The target is the antirepressor protein ant N-terminal domain-containing protein from an unclassified Vibrio, possibly a single domain of it.

Target sequence: MPYQISVPFHGSTLILIDHNNEPFIPLKPIVEGMGINCSFQLTKLNQNPSRWAIAVLAVPAIDKHRPVPCIPLRRLFAWLLTLRTCWLSPTAQNNISLYRNKCDSELWKYWSLTHQLSPAKHFINKMN

Starting minibinder sequence: MRTREERRERVERKVGKLFIRGELDKAISILKEEMRRGEIDEEEAEEIYDELFERAMRYLRER

Predicted starting complex, target first:
Amino acid sequence: MPYQISVPFHGSTLILIDHNNEPFIPLKPIVEGMGINCSFQLTKLNQNPSRWAIAVLAVPAIDKHRPVPCIPLRRLFAWLLTLRTCWLSPTAQNNISLYRNKCDSELWKYWSLTHQLSPAKHFINKMN
Amino acid sequence: MRTREERRERVERKVGKLFIRGELDKAISILKEEMRRGEIDEEEAEEIYDELFERAMRYLRER
Repeated sequence: MPYQISVPFHGSTLILIDHNNEPFIPLKPIVEGMGINCSFQLTKLNQNPSRWAIAVLAVPAIDKHRPVPCIPLRRLFAWLLTLRTCWLSPTAQNNISLYRNKCDSELWKYWSLTHQLSPAKHFINKMN
Repeated sequence: MRTREERRERVERKVGKLFIRGELDKAISILKEEMRRGEIDEEEAEEIYDELFERAMRYLRER
């Protein structure tokens, strides 16, 4: 089984999965952390599978009996942009804004660290 | 007055410099700020984000 990375984020725990050498993110912790409806988001994402590339993966920390839907990290920012917030409470808007602004970059940071890479160190070595 | 292409190239250079310095989280933040400021639209931001992702994955594979 591919290894899993736990990423603390503002009191929640997000998860990174290595699938086909690409980082994937289970949807459930993200949608629950933002306080939005998971079933609605999954229905929306499944309406355009070529854009969102949802993969259903085994993540026992989330559901030990069924594979769960995961989004590739490369699509996470685009999905966060589709979220409508104007009619939500100010608290909900602030929470979603936190995820939209910082969630993906934090996931990138942990994934990069886990692969023992500093992009600056890697680039400097390649230039030499 | 800069054209749309010139604005995108400026953002790509700014974000690319941060990426090379190992500041990927800051590069992503700046990309989002440039989108909010209207320097690039959402489609352009998404394309630049995908380019950064591919670049990062290439470096990890080549390591």

None of these binders has been made or tested; all structures and binding outcomes are computed predictions.

## Step 1: positions 20, 32 and 53

Substituting binder isoleucine 20 to leucine, lysine 32 to leucine and phenylalanine 53 to valine is expected to weaken binding. In binder helix 2, Leu32 still packs against target Phe77 but cannot reproduce lysine's salt bridge to Asp104 or its hydrogen bonds to the Arg100 and Asn101 backbone. In helix 3, the smaller Val53 keeps target Arg74 and Trp108 but loses Glu22, Pro23 and Leu73. The binder shifts, and these losses probably outweigh Leu20's new contacts with target Ile124 and Met127. The starting sequence remains the parent.

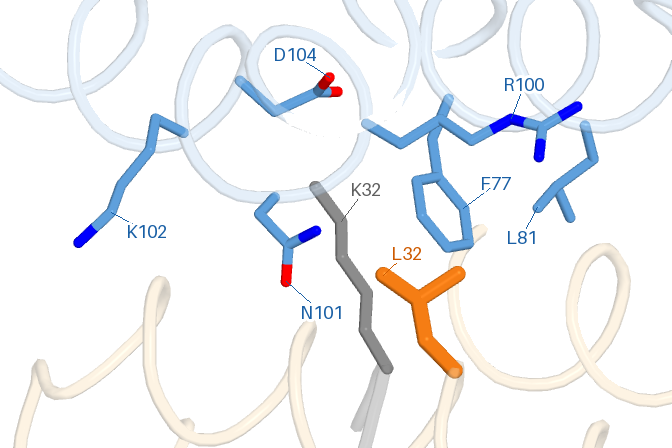
Lysine 32 to leucine near target Phe77, Arg100, Asn101 and Asp104, with the old side chain gray, the new one orange and target residues blue. These views use one predicted model apiece and draw its polar contacts as dashes; the text follows the consensus of the predictions, so the two can differ.

## Step 2: positions 42 and 63

According to the prediction, the variant with glutamate 42 to glutamine and arginine 63 to glutamine binds better than the parent sequence. Gln42, in helix 3, lies against target Leu81 as glutamate did, and a neutral amide may suit that nonpolar neighbor better. Terminal position 63 has no stable contact in either form. Binder Asp50 gains a salt bridge to target Arg74, while binder Ile28 loses Ser105 and Trp108. The contributions cannot be separated, and both substitutions are carried forward.

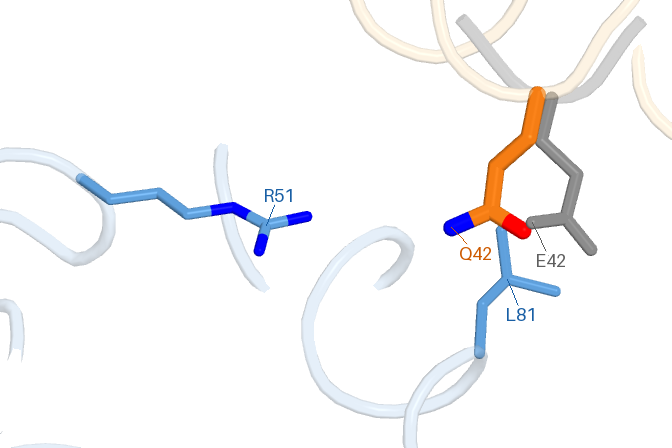
Glutamate 42 to glutamine, with target Arg51 and Leu81.

## Step 3: positions 55 and 63

With arginine 55 to alanine and glutamine 63 to methionine, modelled binding falls far below that of the parent sequence. Position 55, in helix 3, has no persistent target contact before or after, and Met63 gains one with target Gln116. Elsewhere, binder Asp50 loses its bridge to target Arg74, and binder Met57 leaves target Glu22. The substituted residues' own contacts do not explain so large a drop. Neither substitution is kept.

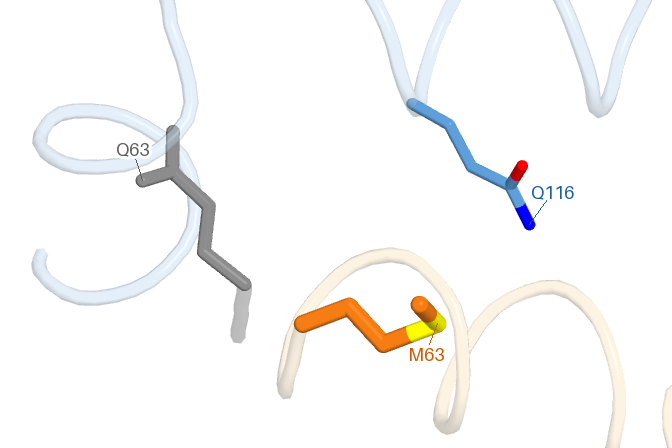
Glutamine 63 to methionine beside target Gln116, with the old binder laid onto the new pose.

## Step 4: positions 20 and 63

For isoleucine 20 to phenylalanine together with glutamine 63 to lysine, the predicted effect on binding is unfavorable. Both positions previously lacked stable contacts. Phe20, in helix 1, now meets target Pro119, Ala120 and Phe123 and forms a backbone hydrogen bond with Ala120. Lys63 hydrogen-bonds to the backbone of target His115 and Gln116. These gains leave the decline unexplained, but show that added contact near the target's C-terminus need not help. The parent sequence stands.

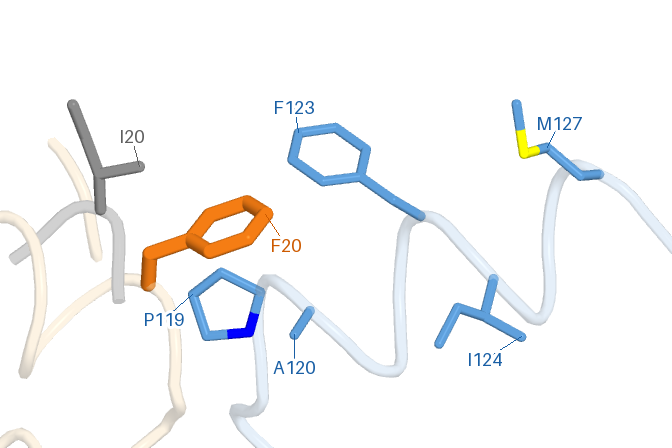
Isoleucine 20 to phenylalanine, with target Pro119, Ala120 and Phe123.

## Step 5: positions 21 and 46

The variant with arginine 21 to lysine and glutamate 46 to methionine is computed to bind worse. Position 21, in helix 1, makes no lasting contact either way. In helix 3, Met46 keeps target Ala78 and adds Leu81 but gives up glutamate's salt bridge to Arg51. The bridge from binder Asp50 to target Arg74 also disappears. Removing a negative charge from this arginine-rich surface plausibly costs more than the nonpolar contact returns, and the variant is dropped.

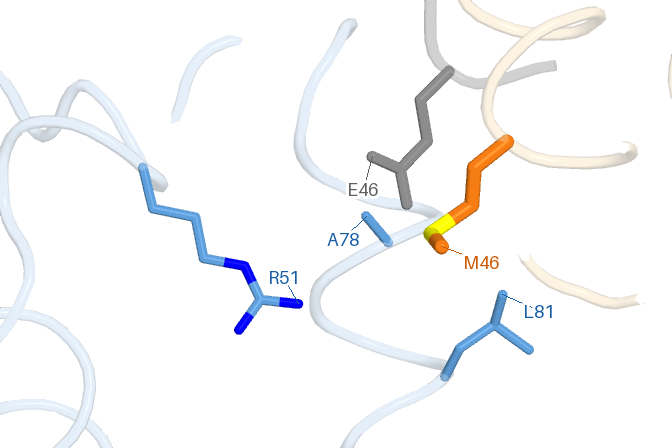
Glutamate 46 to methionine, with target Arg51, Ala78 and Leu81.

## Step 6: positions 36, 42 and 46

The binder bearing arginine 36 to leucine, glutamine 42 to arginine and glutamate 46 to glutamine is predicted to hold the target far more weakly than the parent sequence. Leu36, in helix 2, loses arginine's hydrogen bond to target Asn101, and Arg42 only grazes target Leu81. Gln46 retains target Ala78 but has no charge to pair with Arg51. Binder Tyr49 and Asp50 lose their respective packing and salt bridge with target Arg74. Making helix 3 more positive opposite the target's arginines is one likely cause. All three substitutions are discarded.

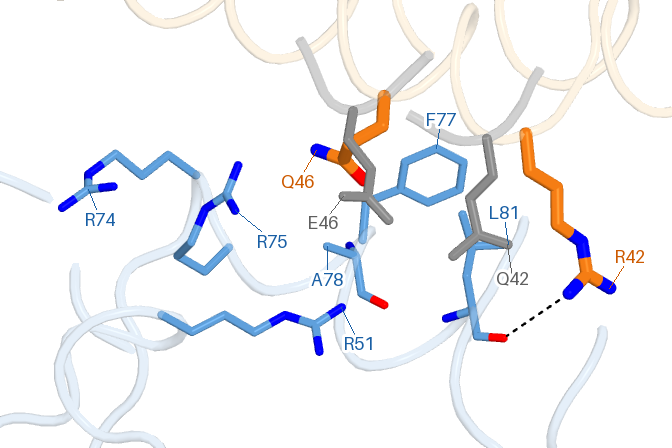
Glutamate 46 to glutamine and glutamine 42 to arginine, with target Arg51, Arg74, Arg75, Ala78 and Leu81.

## Step 7: positions 32 and 59

Substituting lysine 32 to alanine and tyrosine 59 to leucine is expected to weaken binding. Ala32 still touches target Phe77 but, like leucine in step 1, forfeits the polar links to Arg100, Asn101 and Asp104. Leu59, late in helix 3, merely brushes target Leu117 and Pro119, where tyrosine had no stable contact. Binder Met35 also loses target Phe77, and the Asp50 bridge to target Arg74 breaks. The shared loss suggests that lysine's charged tip matters, although neither step isolates it. The parent sequence is retained.

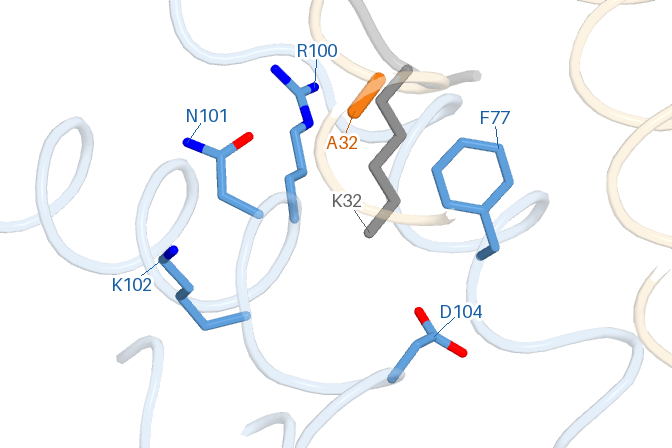
Lysine 32 to alanine, with target Phe77, Arg100, Asn101 and Asp104.

## Step 8: positions 42, 53 and 55

According to the prediction, combining glutamine 42 to methionine, phenylalanine 53 to leucine and arginine 55 to valine gives far poorer binding than the parent sequence. Met42 preserves the contact with target Leu81, and Val55 gains target Phe123. Leu53 keeps target Arg74 and Trp108 but, like valine earlier, fails to reach Leu73, suggesting that this site needs the larger aromatic ring. Removing Arg55 may also contribute, as valine is less suited to a helix. None is carried forward.

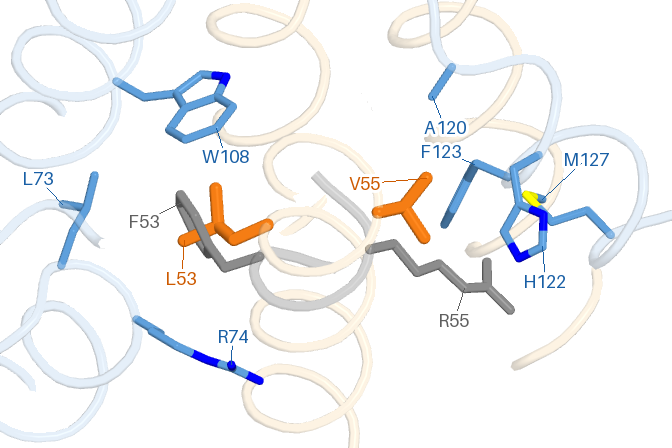
Phenylalanine 53 to leucine and arginine 55 to valine, with target Leu73, Arg74, Trp108 and Phe123.

## Step 9: positions 19 and 46

After phenylalanine 19 to tyrosine and glutamate 46 to arginine, modelled binding moves sharply downward. Tyr19, in helix 1, gains only a glancing contact with target Asn125. Arg46 loses both of glutamate's partners, target Arg51 and Ala78, and binder Met35 and Gln42 come away from target Leu81. Repulsion between like charges could open this end of the interface, consistent with the declines when position 46 is neutral. The parent sequence is unchanged.

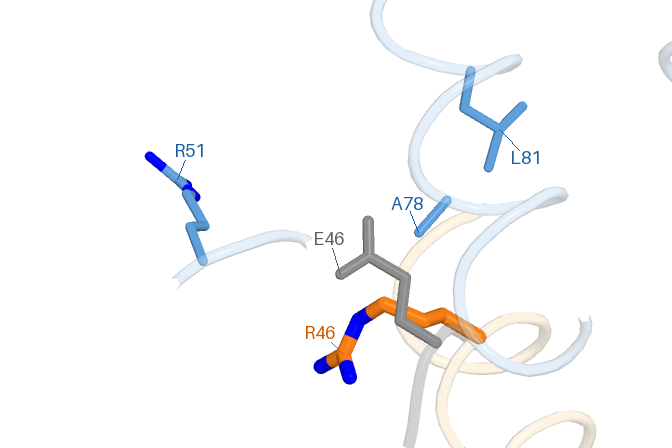
Glutamate 46 to arginine, with target Arg51, Ala78 and Leu81.

## Step 10: positions 55 and 57

For arginine 55 to isoleucine with methionine 57 to histidine, the predicted effect is strongly unfavorable. Ile55 gains a contact with target Phe123. In helix 3, His57 keeps target Glu22 but trades methionine's packing against Pro23 for contact and a backbone hydrogen bond with Asn21. The binder shifts, and its Asp50 loses the bridge to target Arg74. A polar ring may fit poorly beside Pro23, but Arg55 is again removed, so the cause is ambiguous. Both substitutions are dropped.

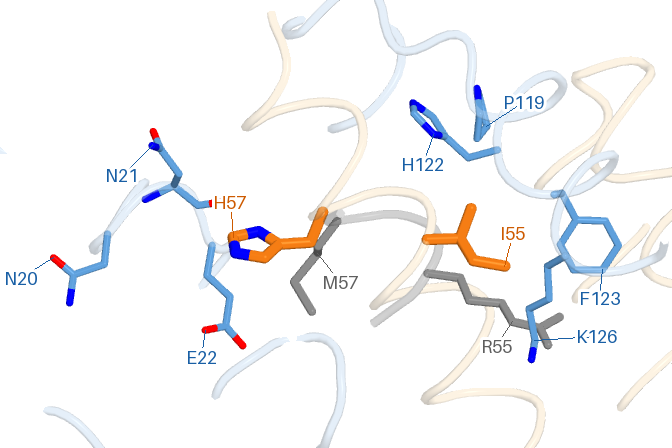
Methionine 57 to histidine and arginine 55 to isoleucine, with target Asn21, Glu22 and Phe123.

## Step 11: positions 50 and 57

The variant with aspartate 50 to glutamate and methionine 57 to leucine is computed to bind better. Glu50, in helix 3, preserves the salt bridges to target Arg74 and Arg75. Leu57 keeps target Glu22 and Pro23 and adds Trp108, whose broad ring plausibly suits a branched nonpolar side chain. Binder Glu46 loses its bridge to target Arg51, so that particular pairing appears dispensable, even if the negative charge is useful. Both substitutions enter the parent sequence.

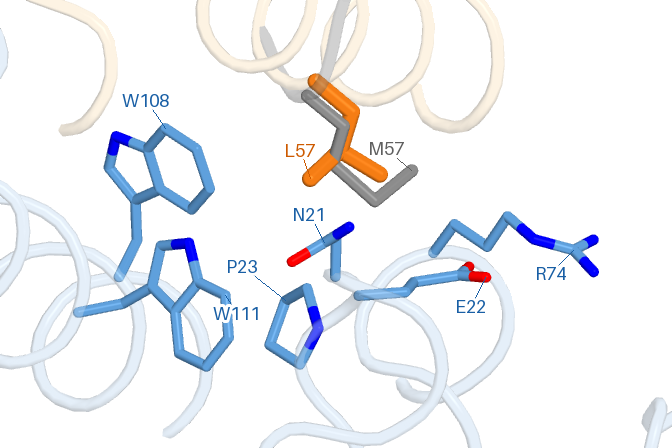
Methionine 57 to leucine, with target Glu22, Pro23 and Trp108.

## Step 12: positions 36, 53 and 57

The binder bearing arginine 36 to asparagine, phenylalanine 53 to arginine and leucine 57 to histidine is predicted to bind far worse than the parent sequence. No reliable placement on the target emerges, so new contacts cannot be assigned. In the parent, Arg36 hydrogen-bonds to target Asn101, while Phe53 and Leu57 together cover target Pro23, Leu73 and Trp108. Polar replacements probably disrupt this hydrophobic center, with Arg53 also bringing positive charge toward target Arg74. The variant is discarded.

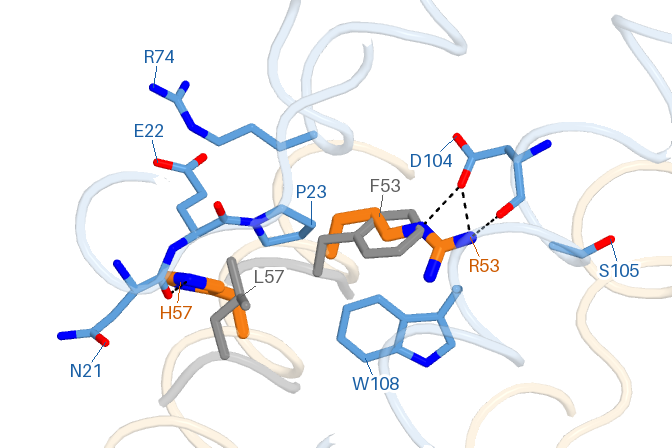
Leucine 57 to histidine and phenylalanine 53 to arginine, with target Glu22, Pro23, Arg74 and Trp108.

## Step 13: positions 50, 62 and 63

Substituting glutamate 50 to tyrosine, glutamate 62 to tyrosine and glutamine 63 to tryptophan is expected to weaken binding. Tyr50 lies against target Arg74 and Arg75 and hydrogen-bonds to Arg74, but cannot form glutamate's salt bridges. Positions 62 and 63 have no persistent contacts before or after. The lost charge pairing is the most evident explanation, though it is not isolated. The parent sequence is kept.

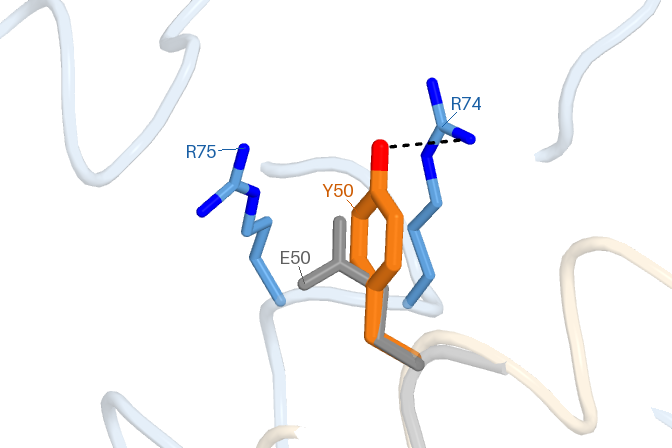
Glutamate 50 to tyrosine, with target Arg74 and Arg75.

## Step 14: positions 55, 56 and 59

According to the prediction, the variant with arginine 55 to histidine, alanine 56 to methionine and tyrosine 59 to leucine binds much worse than the parent sequence. His55, like arginine, makes no stable contact. Met56 keeps alanine's contact with target Trp108 and adds Leu117. Leu59 packs against target Pro119 and His122, where tyrosine only skimmed His122 and Phe123. The binder shifts, with Glu50 losing its packing against target Arg74 and Leu57 leaving target Pro23. Extra bulk at position 56 may displace helix 3, and the loss of Arg55 may again contribute. None is kept.

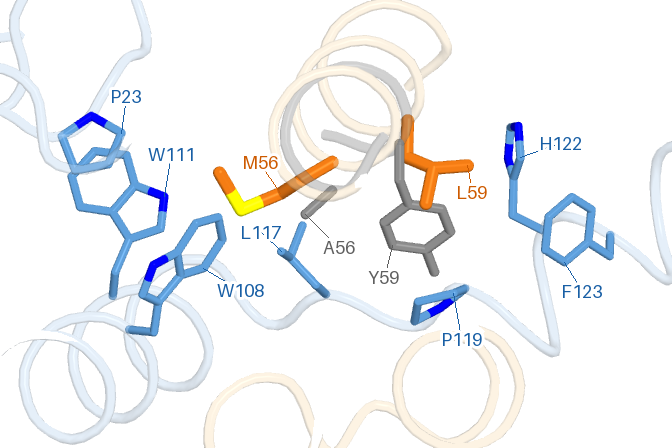
Tyrosine 59 to leucine and alanine 56 to methionine, with target Trp108, Leu117, Pro119 and His122.

## Step 15: positions 50 and 59

With glutamate 50 to aspartate and tyrosine 59 to isoleucine, modelled binding stays about level with the parent sequence. Asp50 forms the same salt bridges to target Arg74 and Arg75, while Ile59 loses tyrosine's marginal contacts with target His122 and Phe123. Charge seems to matter more than length at position 50. This hints that Leu57 supplied the gain in step 11, although the accompanying substitution prevents a clean comparison. The parent sequence stands.

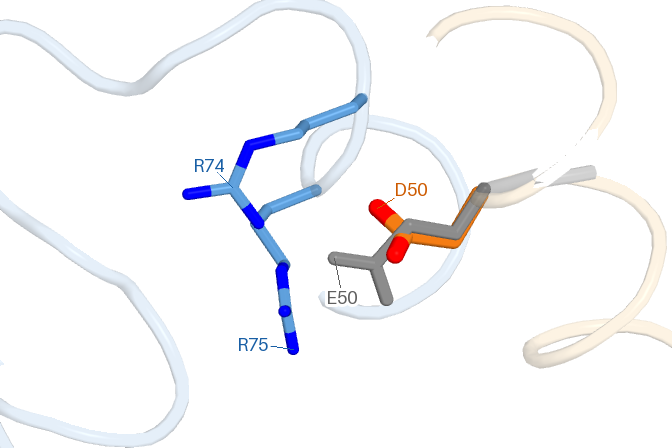
Glutamate 50 to aspartate, with target Arg74 and Arg75.

## Step 16: positions 19, 24 and 59

For phenylalanine 19 to leucine, leucine 24 to isoleucine and tyrosine 59 to tryptophan, the predicted effect is favorable. Position 19 still lacks a stable contact, and Ile24, in helix 2, packs against target Trp108 as leucine did. Trp59 exchanges light contact with target His122 and Phe123 for equally light contact with Gln116. The binder shifts, and its Leu60 gains target Ser112. Better seating of helix 3 is possible, but the contacts do not single out a cause. All three substitutions are carried forward.

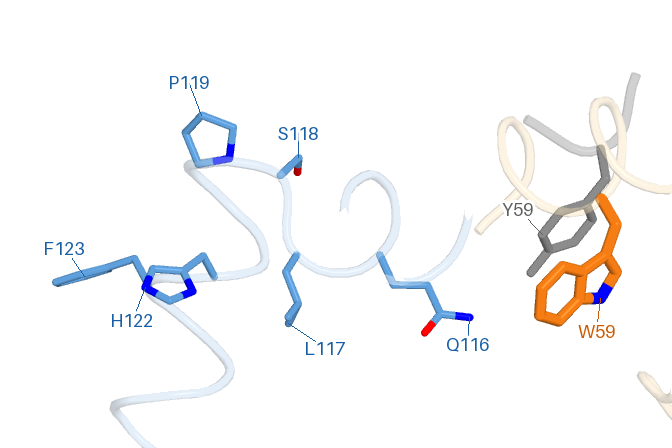
Tyrosine 59 to tryptophan, with target Gln116, His122 and Phe123.

## The resulting design and the target's preferences

The best design overall combines steps 2, 11 and 16, and differs from the start at Leu19, Ile24, Gln42, Glu50, Leu57, Trp59 and Gln63. It is predicted to bind far better than the starting sequence, through a confidently modelled interface.

Final sequence: MRTREERRERVERKVGKLLIRGEIDKAISILKEEMRRGEIDQEEAEEIYEELFERALRWLREQ

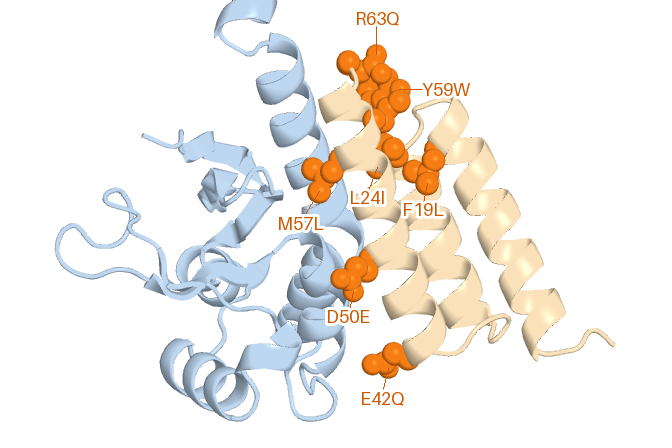
The whole final complex, with the target pale blue, the binder pale orange and side chains that differ from the start as orange spheres.

The predictions favor an interface carried by binder helices 2 and 3, with a nonpolar center on target Trp108. Binder Ile24, Phe53, Ala56, Leu57 and Leu60 surround that ring. The preferred side chains appear to be aromatic at 53, reaching target Leu73, small at 56, and aliphatic at 57, beside target Pro23. Binder Met35 and a neutral Gln42 cover target Leu81, while Met35 and Tyr49 pack against target Phe77.

Around this center, the predictions favor complementary polar groups. These include an acid of either length at binder position 50 for target Arg74 and Arg75, and glutamate at 46 near the same positive surface. Binder Lys32 pairs with target Asp104 and the Arg100 and Asn101 backbone, while binder Tyr49 and Arg36 hydrogen-bond to target Asp104 and Asn101, respectively.

Because every step changes several residues, these preferences remain inferences. The predictions argue against removing the charges at 32, 46 or 50, placing arginine at 42 or 46, shrinking Phe53, making 53 or 57 polar, and relying on extra contacts with the target's C-terminal stretch. They also favor keeping binder Arg55: it has no stable target contact, yet every variant that replaces it is predicted to bind far worse.